Student: Which surface of the target, a TNase-like domain-containing protein from Abyssogena phaseoliformis symbiont OG214, does this nanobody cover?

The target sequence is MQMRIAGIDTPEIRQKCSKTKFQVIDCGRLSKNYLKQTLQNLPGELLIEPIGIDHYNRVLVRVYKGGVNIGKLMVEVGMAFSYKDTYRKEEELAKEDKSGFWDFYTPPIEPYKWRKKYK

The starting nanobody is QVQLVESGGGLVQAGGSLRLSCAASGSISKIDLMGWYRQAPGKERELVAAILRSGSTYYADSVKGRFTISRDNAKNTVYLQMNSLKPEDTAVYYCNFLNSSLSGGEFTQISYWGKGTPVTVSS

Predicted structure:
């Protein structure tokens, strides 16, 4: 069963971005690694709260670690996009602060645009 | 080297107040999350409160309405104002900073912990 964190959209696993003019990396793997390390490093209980099923039969979940909303955190630190308006303010602050991939020479494009172009 | 230094703990009567602070020594930037955890004897460490860089806050149910977390980004300092203290709040309080950096295309996350500051609430 596949799960998707509600309210965010992360770069696809093969989606590229340019950290510097000469350094291209996998922004999807970057975001996945951030999620993994955050779940390992934050103390407290992992809570996965199912809230629905999307059109592709993926379970939509909210993920908390020790009470911290992980999806919201990922947007705030520049490791995910807001899905629609869910975390729009947090995304705007991350861009202004140049957090995460917003500090890159070429940040990833919106994942839904990437999916339309390459999938 | 980054070290976290807590202060403000001590002995207080039930109903009283304490203000904890925790500051980072050394150079650290763009801290993702600052938090306070506590551990009473014989119990597991639990979240008390956390605050994100955006100002978003999280509180354990047991402290909501009594405790307030805040941060000063210019000083890399987190505060916990503890009001209406109860004997059940007795614990060692630890601050935690979650920091992230990207080097060589690899993501590195570091969780910094203070040594803890004891808080005792007498009846």
């Amino acid at each position: 069963m596949q799960m998707r964190i509600a309210g965010i959209d992360t770069p696809e696993i093969r989606q590229k971005c340019s950290k510097t003019k000469f350094q291209v990396i996998d922004c999807g793997r970057l975001s996945k690694n951030y999620l993994k390390q955050t779940l390992q490093n934050l103390p407290g209980e992992l809570l996965i709260e199912p809230i629905g099923i999307d059109h592709y039969n993926r379970v939509l979940v909210r993920v908390y670690k020790g009470g911290v909303n992980i999806g919201k955190l990922m947007v705030e630190v520049g490791m995910a996009f807001s899905y629609k308006d869910t975390y729009r303010k947090e995304e705007e602050l991350a861009k202004e602060d140049k957090s995460g991939f917003w500090d890159f020479y070429t940040p990833p494009i919106e994942p839904y645009k990437w999916r339309k172009k390459y999938k | 080297q980054v070290q976290l230094v807590e202060s403000g703990g001590g002995l207080v009567q039930a109903g009283g107040s304490l203000r904890l602070s925790c500051a980072a020594s050394g150079s650290i930037s763009k801290i993702d999350l600052m938090g306070w955890y506590r551990q009473a004897p014989g119990k597991e460490r639990e979240l008390v409160a956390a605050i994100l860089r955006s100002g978003s806050t999280y509180y354990a149910d047991s402290v909501k309405g009594r405790f307030t977390i805040s941060r000063d980004n210019a000083k890399n300092t987190v505060y916990l104002q503890m009001n209406s203290l109860k004997p059940e709040d007795t614990a060692v309080y630890y601050c935690n900073f979650l920091n992230s950096s990207l080097s060589g295309g690899e993501f590195t996350q570091i969780s910094y912990w203070g040594k803890g500051t004891p808080v005792t609430v007498s009846s």

Tutor: It covers a mostly helical face and the neighboring loops, with nonpolar side chains lying among charged ones. Numbering runs sequentially along each chain, not by an antibody scheme. All structures and outcomes here are model predictions, untested by experiment.

Student: Each candidate is compared with the baseline, the best design so far. What does S54L do in the binder's CDR2?

Tutor: The modelled interface improves. Serine offered a hydrogen bond to target E76. Leucine bonds to E76 through its backbone and lies against target E76, L93, A94 and D97. It probably fills a space between helices that serine is too small to cover. S54L enters the baseline.

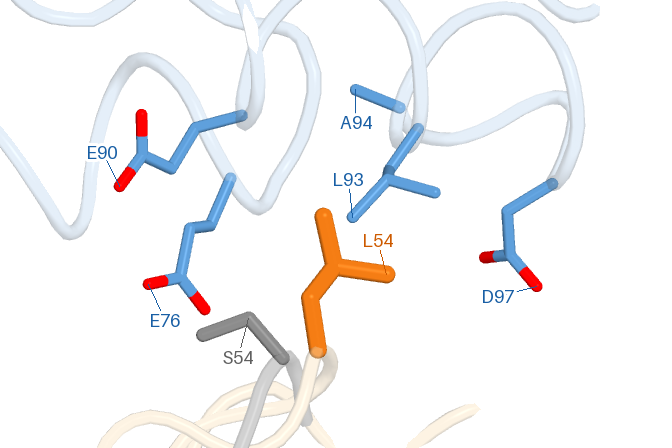
S54L is shown near target E76, L93, A94 and D97, with the old side chain gray, the new one orange and target residues blue. Only one of the repeated predictions is pictured each time, with dashes for its possible hydrogen bonds; the text follows the consensus of the predictions, so the two can differ.

Student: What about D32M+L52H, in CDR1 and CDR2?

Tutor: The calculation disfavors the pair. Methionine still touches target Y34 and V77 but loses aspartate's hydrogen bond to Y34. Histidine keeps leucine's contact with target E76 but leaves L73, and binder L33 loses target L42 and V68. Some contacts form elsewhere, and neither change can be blamed alone.

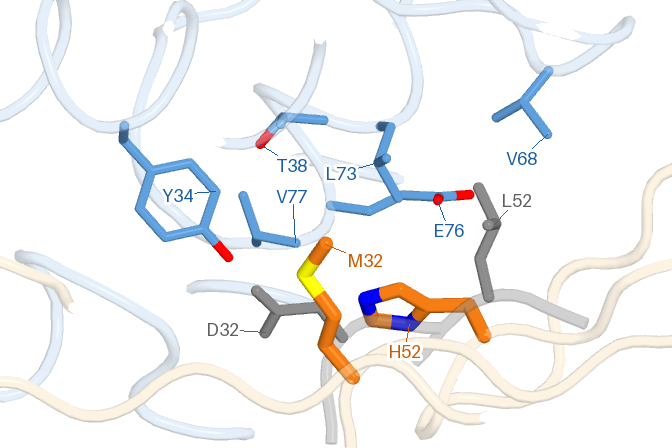
D32M+L52H is shown with target Y34, L73, E76 and V77.

Student: And L52K by itself?

Tutor: The modelled interface deteriorates sharply. Leucine rested against target L73 and E76, whereas with lysine the binder cannot be placed reliably. One might expect a salt bridge to E76, but a long, charged chain may fit poorly beside L73. Without a dependable structure, that is a guess.

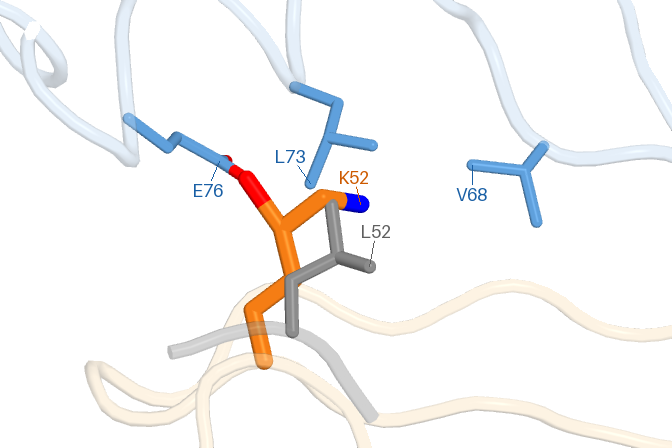
L52K is shown with target V68, L73 and E76.

Student: How does S56Y fare, further along CDR2?

Tutor: It is expected to reduce affinity. Serine's hydrogen bonds to target K72 and E76 give way to a ring lying against those residues and E90. Binder L54 also loses target A94. This charged patch seems to suit a small hydroxyl side chain better than a bulky ring.

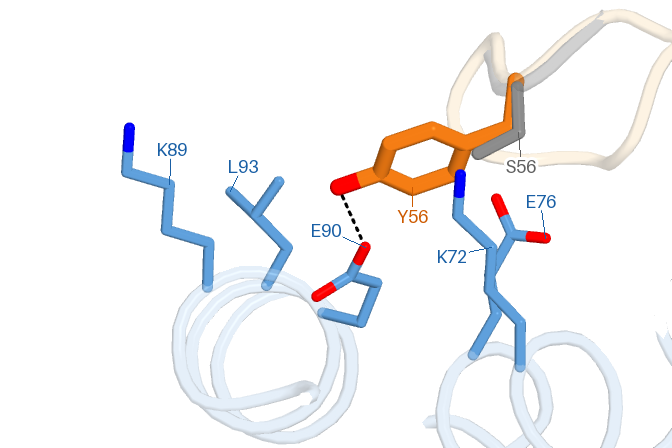
S56Y is shown with target K72, E76 and E90.

Student: What happens with G55A next door?

Tutor: The modelled interface is essentially unchanged. Glycine and alanine both only graze target E76, so the added methyl has little to engage.

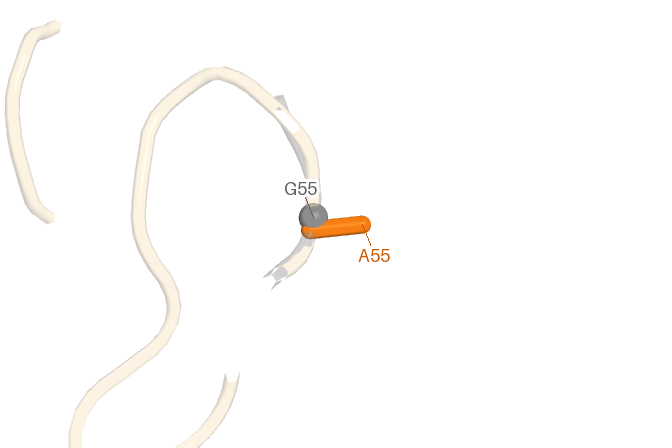
G55A is shown with no target residue near enough to draw.

Student: And a charge there, G55D?

Tutor: The calculation is again indifferent. Aspartate also makes only marginal contact with target E76, probably too remote for repulsion to matter. The baseline keeps glycine.

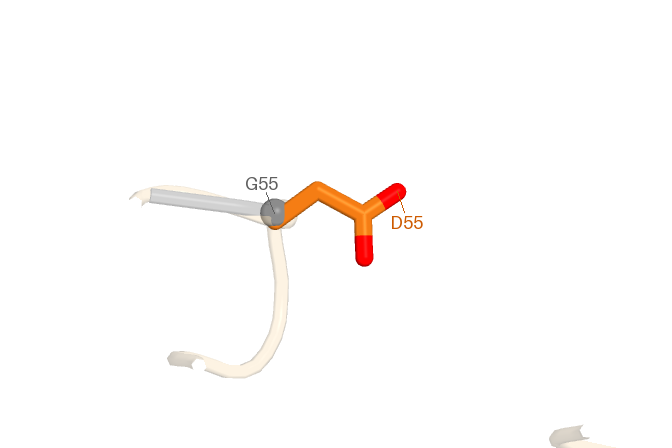
G55D is shown with no target residue within drawing range.

Student: What does S56R do?

Tutor: It is strongly disfavored by the calculation. Arginine forms a salt bridge with target E90, but gives up serine's hydrogen bonds and brings its positive charge close to target K72. Binder L54 again loses target A94. Bulk may hurt both replacements at 56, with repulsion adding to the cost here.

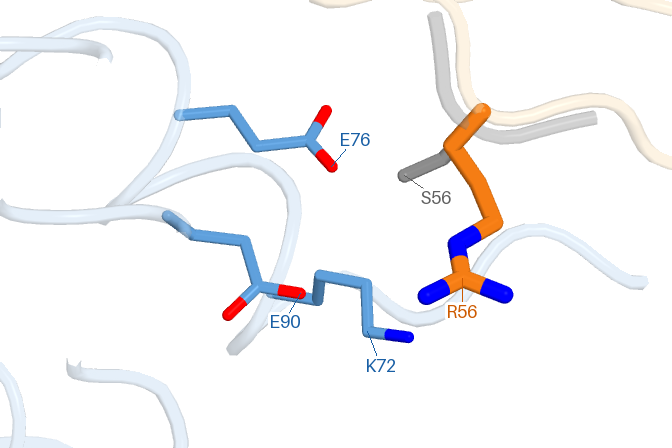
S56R is shown with target K72, E76 and E90.

Student: Moving to CDR3, how about L98N?

Tutor: The modelled interface deteriorates. Leucine sat against target L42, while asparagine hardly reaches N41 or L42. Binder Q109 also loses part of its hold on target T38. A shorter, polar side chain is probably a poor partner for the target's leucine.

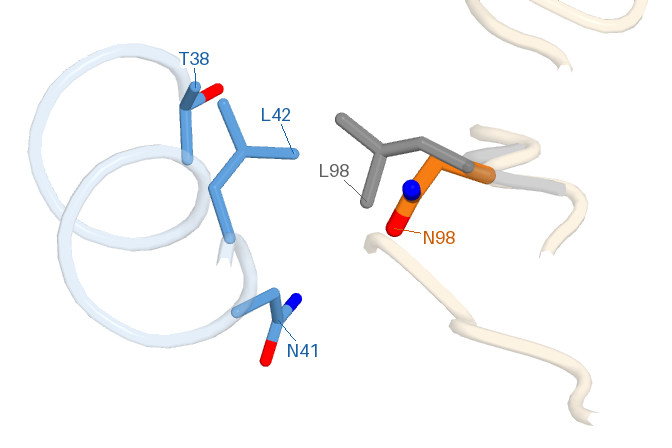
L98N is shown with target T38, N41 and L42.

Student: And G104T in the same loop?

Tutor: Predicted affinity stays about level. Glycine only brushed target Q23, and threonine makes a backbone hydrogen bond to it. Binder F107 gains target N33 and Q37 but loses M79. These shifts bring no clear benefit, and glycine stays.

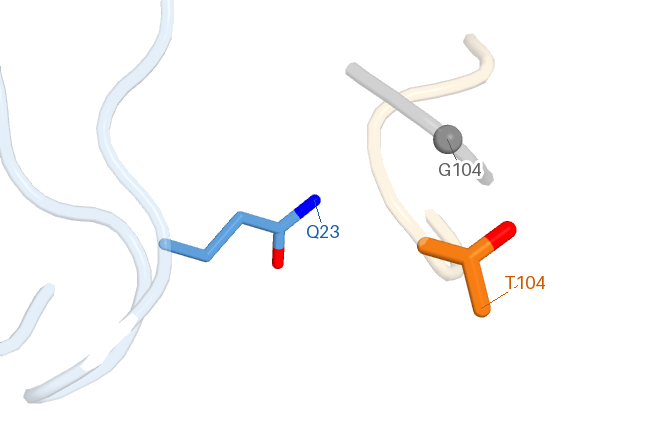
G104T is shown with target Q23.

Student: Back in CDR2, what comes of L52T?

Tutor: This change is expected to enhance affinity. Threonine gives up leucine's contact with target L73, but stays against E76 and adds a hydrogen bond to it. A short hydroxyl side chain plausibly suits that carboxylate better than a hydrocarbon does. Although binder Y58 loses a hydrogen bond to the backbone of target N69, L52T joins S54L in the baseline.

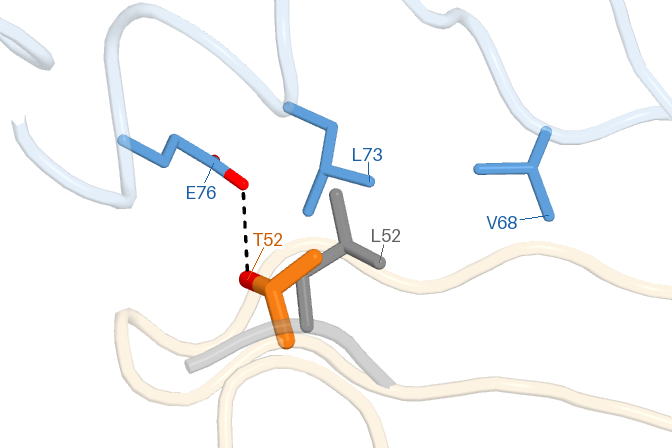
L52T is shown with target V68, L73 and E76.

Student: What about F107Y in CDR3?

Tutor: The calculation has no real preference. Phenylalanine lay against target L30, N33, Y34 and Q37. Tyrosine keeps L30 and Y34, reaches M79 and bonds to Q37 through its backbone. Either ring seems to serve, with no evident gain from the hydroxyl, so phenylalanine remains.

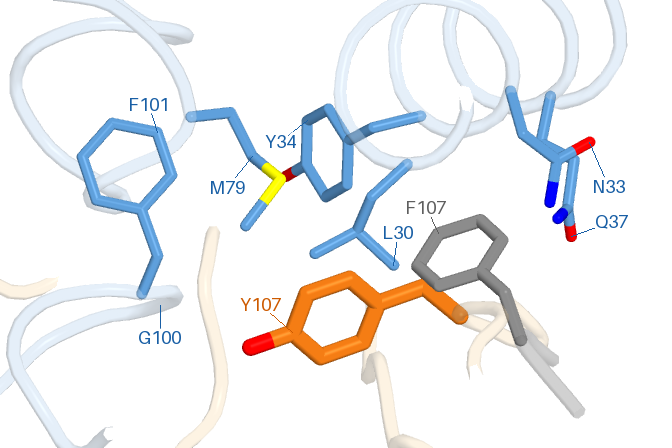
F107Y is shown with target L30, N33, Y34, Q37 and M79.

Student: How does K30R+Q109L turn out, in CDR1 and CDR3?

Tutor: The modelled interface is about as good as before. Arginine loses lysine's hydrogen bond to the backbone of target D97 and has little contact of its own. Leucine cannot make glutamine's side-chain hydrogen bonds to target T38 and N41, but rests against Y34, Q37 and T38, with backbone bonds to Q37 and N41. Gains may offset losses, though the separate effects are unknown. Neither change is kept.

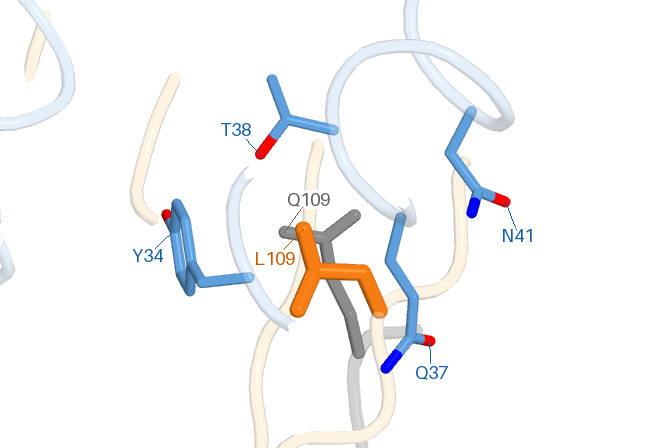
Q109L is shown with target Y34, Q37, T38 and N41.

Student: And L54Y in CDR2?

Tutor: Predicted affinity falls. Tyrosine retains leucine's contacts with target E76, L93, A94 and D97, and adds hydrogen bonds to D97 and S99, so the contacts do not explain the result. Perhaps leucine matches the space, with serine too small and tyrosine too large.

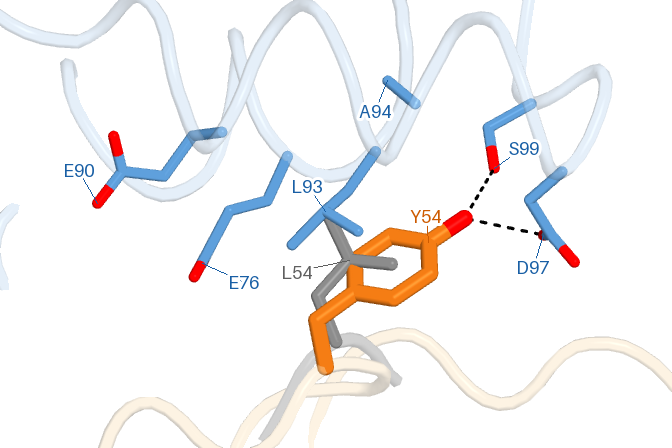
L54Y is shown with target E76, L93, A94, D97 and S99.

Student: What does D32I+L102F do, in CDR1 and CDR3?

Tutor: The pair is favored by the calculation. Isoleucine loses aspartate's hydrogen bond but still lies against target Y34 and V77. Phenylalanine keeps leucine's contacts with target K19 and F104 and extends to I25. Salt bridges also appear from binder K30 to target D97 and from binder E106 to target R29, while binder Q109 loses its bond to target N41. Better nonpolar coverage may help, but neither change can take the credit alone. Both enter the baseline.

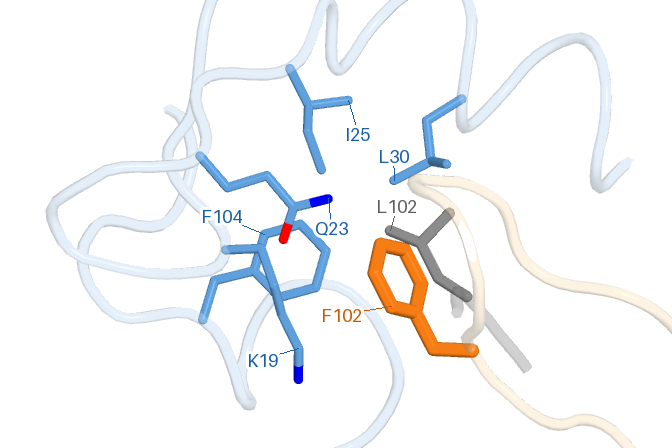
L102F is shown with target K19, I25 and F104.

Student: What about T52S in CDR2?

Tutor: Little change in affinity is expected. Serine keeps the hydrogen bond to target E76 without threonine's additional packing, which suggests that the hydroxyl matters more than the methyl. The baseline retains threonine.

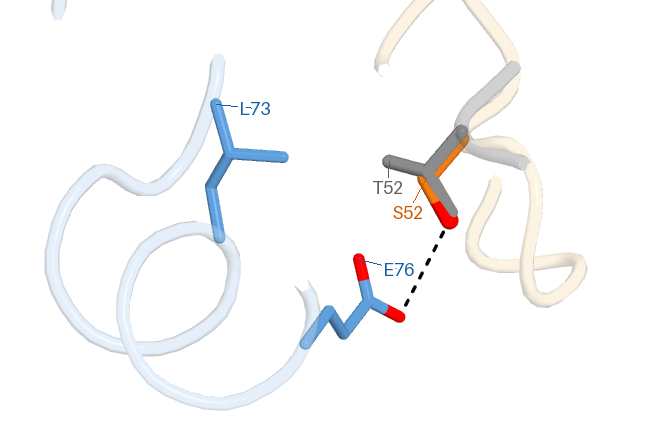
T52S is shown with target L73 and E76.

Student: And Y58Q+F102Y, in CDR2 and CDR3?

Tutor: The modelled interface deteriorates markedly. Glutamine preserves tyrosine's contacts with target V68 and N69 and bonds to the N69 backbone. At 102, however, tyrosine touches only target K19, losing I25 and F104. The links from binder K30, I32 and T52 to target D97, Y34 and E76, respectively, also disappear. The new hydroxyl may suit that nonpolar patch poorly, but the two changes cannot be separated.

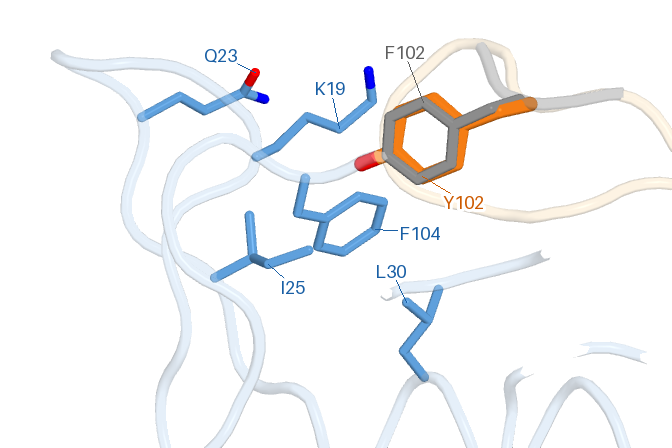
F102Y is shown with target K19, I25 and F104.

Student: Which design is best overall?

Tutor: The one carrying D32I+L52T+S54L+L102F. The calculation favors it far above the start and is confident about its interface.

Its sequence is QVQLVESGGGLVQAGGSLRLSCAASGSISKIILMGWYRQAPGKERELVAAITRLGSTYYADSVKGRFTISRDNAKNTVYLQMNSLKPEDTAVYYCNFLNSSFSGGEFTQISYWGKGTPVTVSS

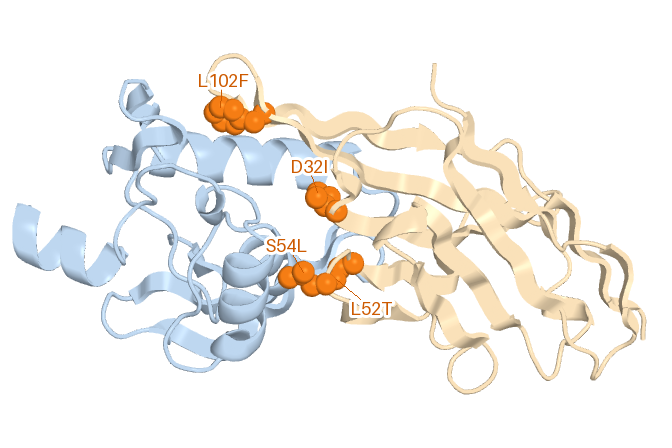
The final complex shows the target in pale blue, the binder in pale orange and side chains that differ from the start as orange spheres.

Student: So what does this target want from a binder?

Tutor: In CDR2, the predictions favor small hydroxyl side chains facing target E76: threonine or serine at binder 52 and serine at 56. They favor leucine at 54, against target L93 and A94, while 55 tolerates glycine, alanine or aspartate.

In CDR3, they favor leucine at binder 98 beside target L42 and accept either phenylalanine or tyrosine at 107 against target L30 and Y34. Isoleucine at binder 32, by target Y34 and V77, and phenylalanine at 102, by target I25 and F104, are favored as a pair. The modelled interface also has salt bridges from binder K30 and R53 to target D97 and from binder E106 to target R29, plus hydrogen bonds from binder Q109 around target T38.

The predictions argue against lysine at binder 52, tyrosine at 54, tyrosine or arginine at 56 and asparagine at 98, as well as the pairs D32M+L52H and Y58Q+F102Y. An extra hydrogen bond or salt bridge is not enough: the calculation appears to favor side chains whose size and chemistry both match the site.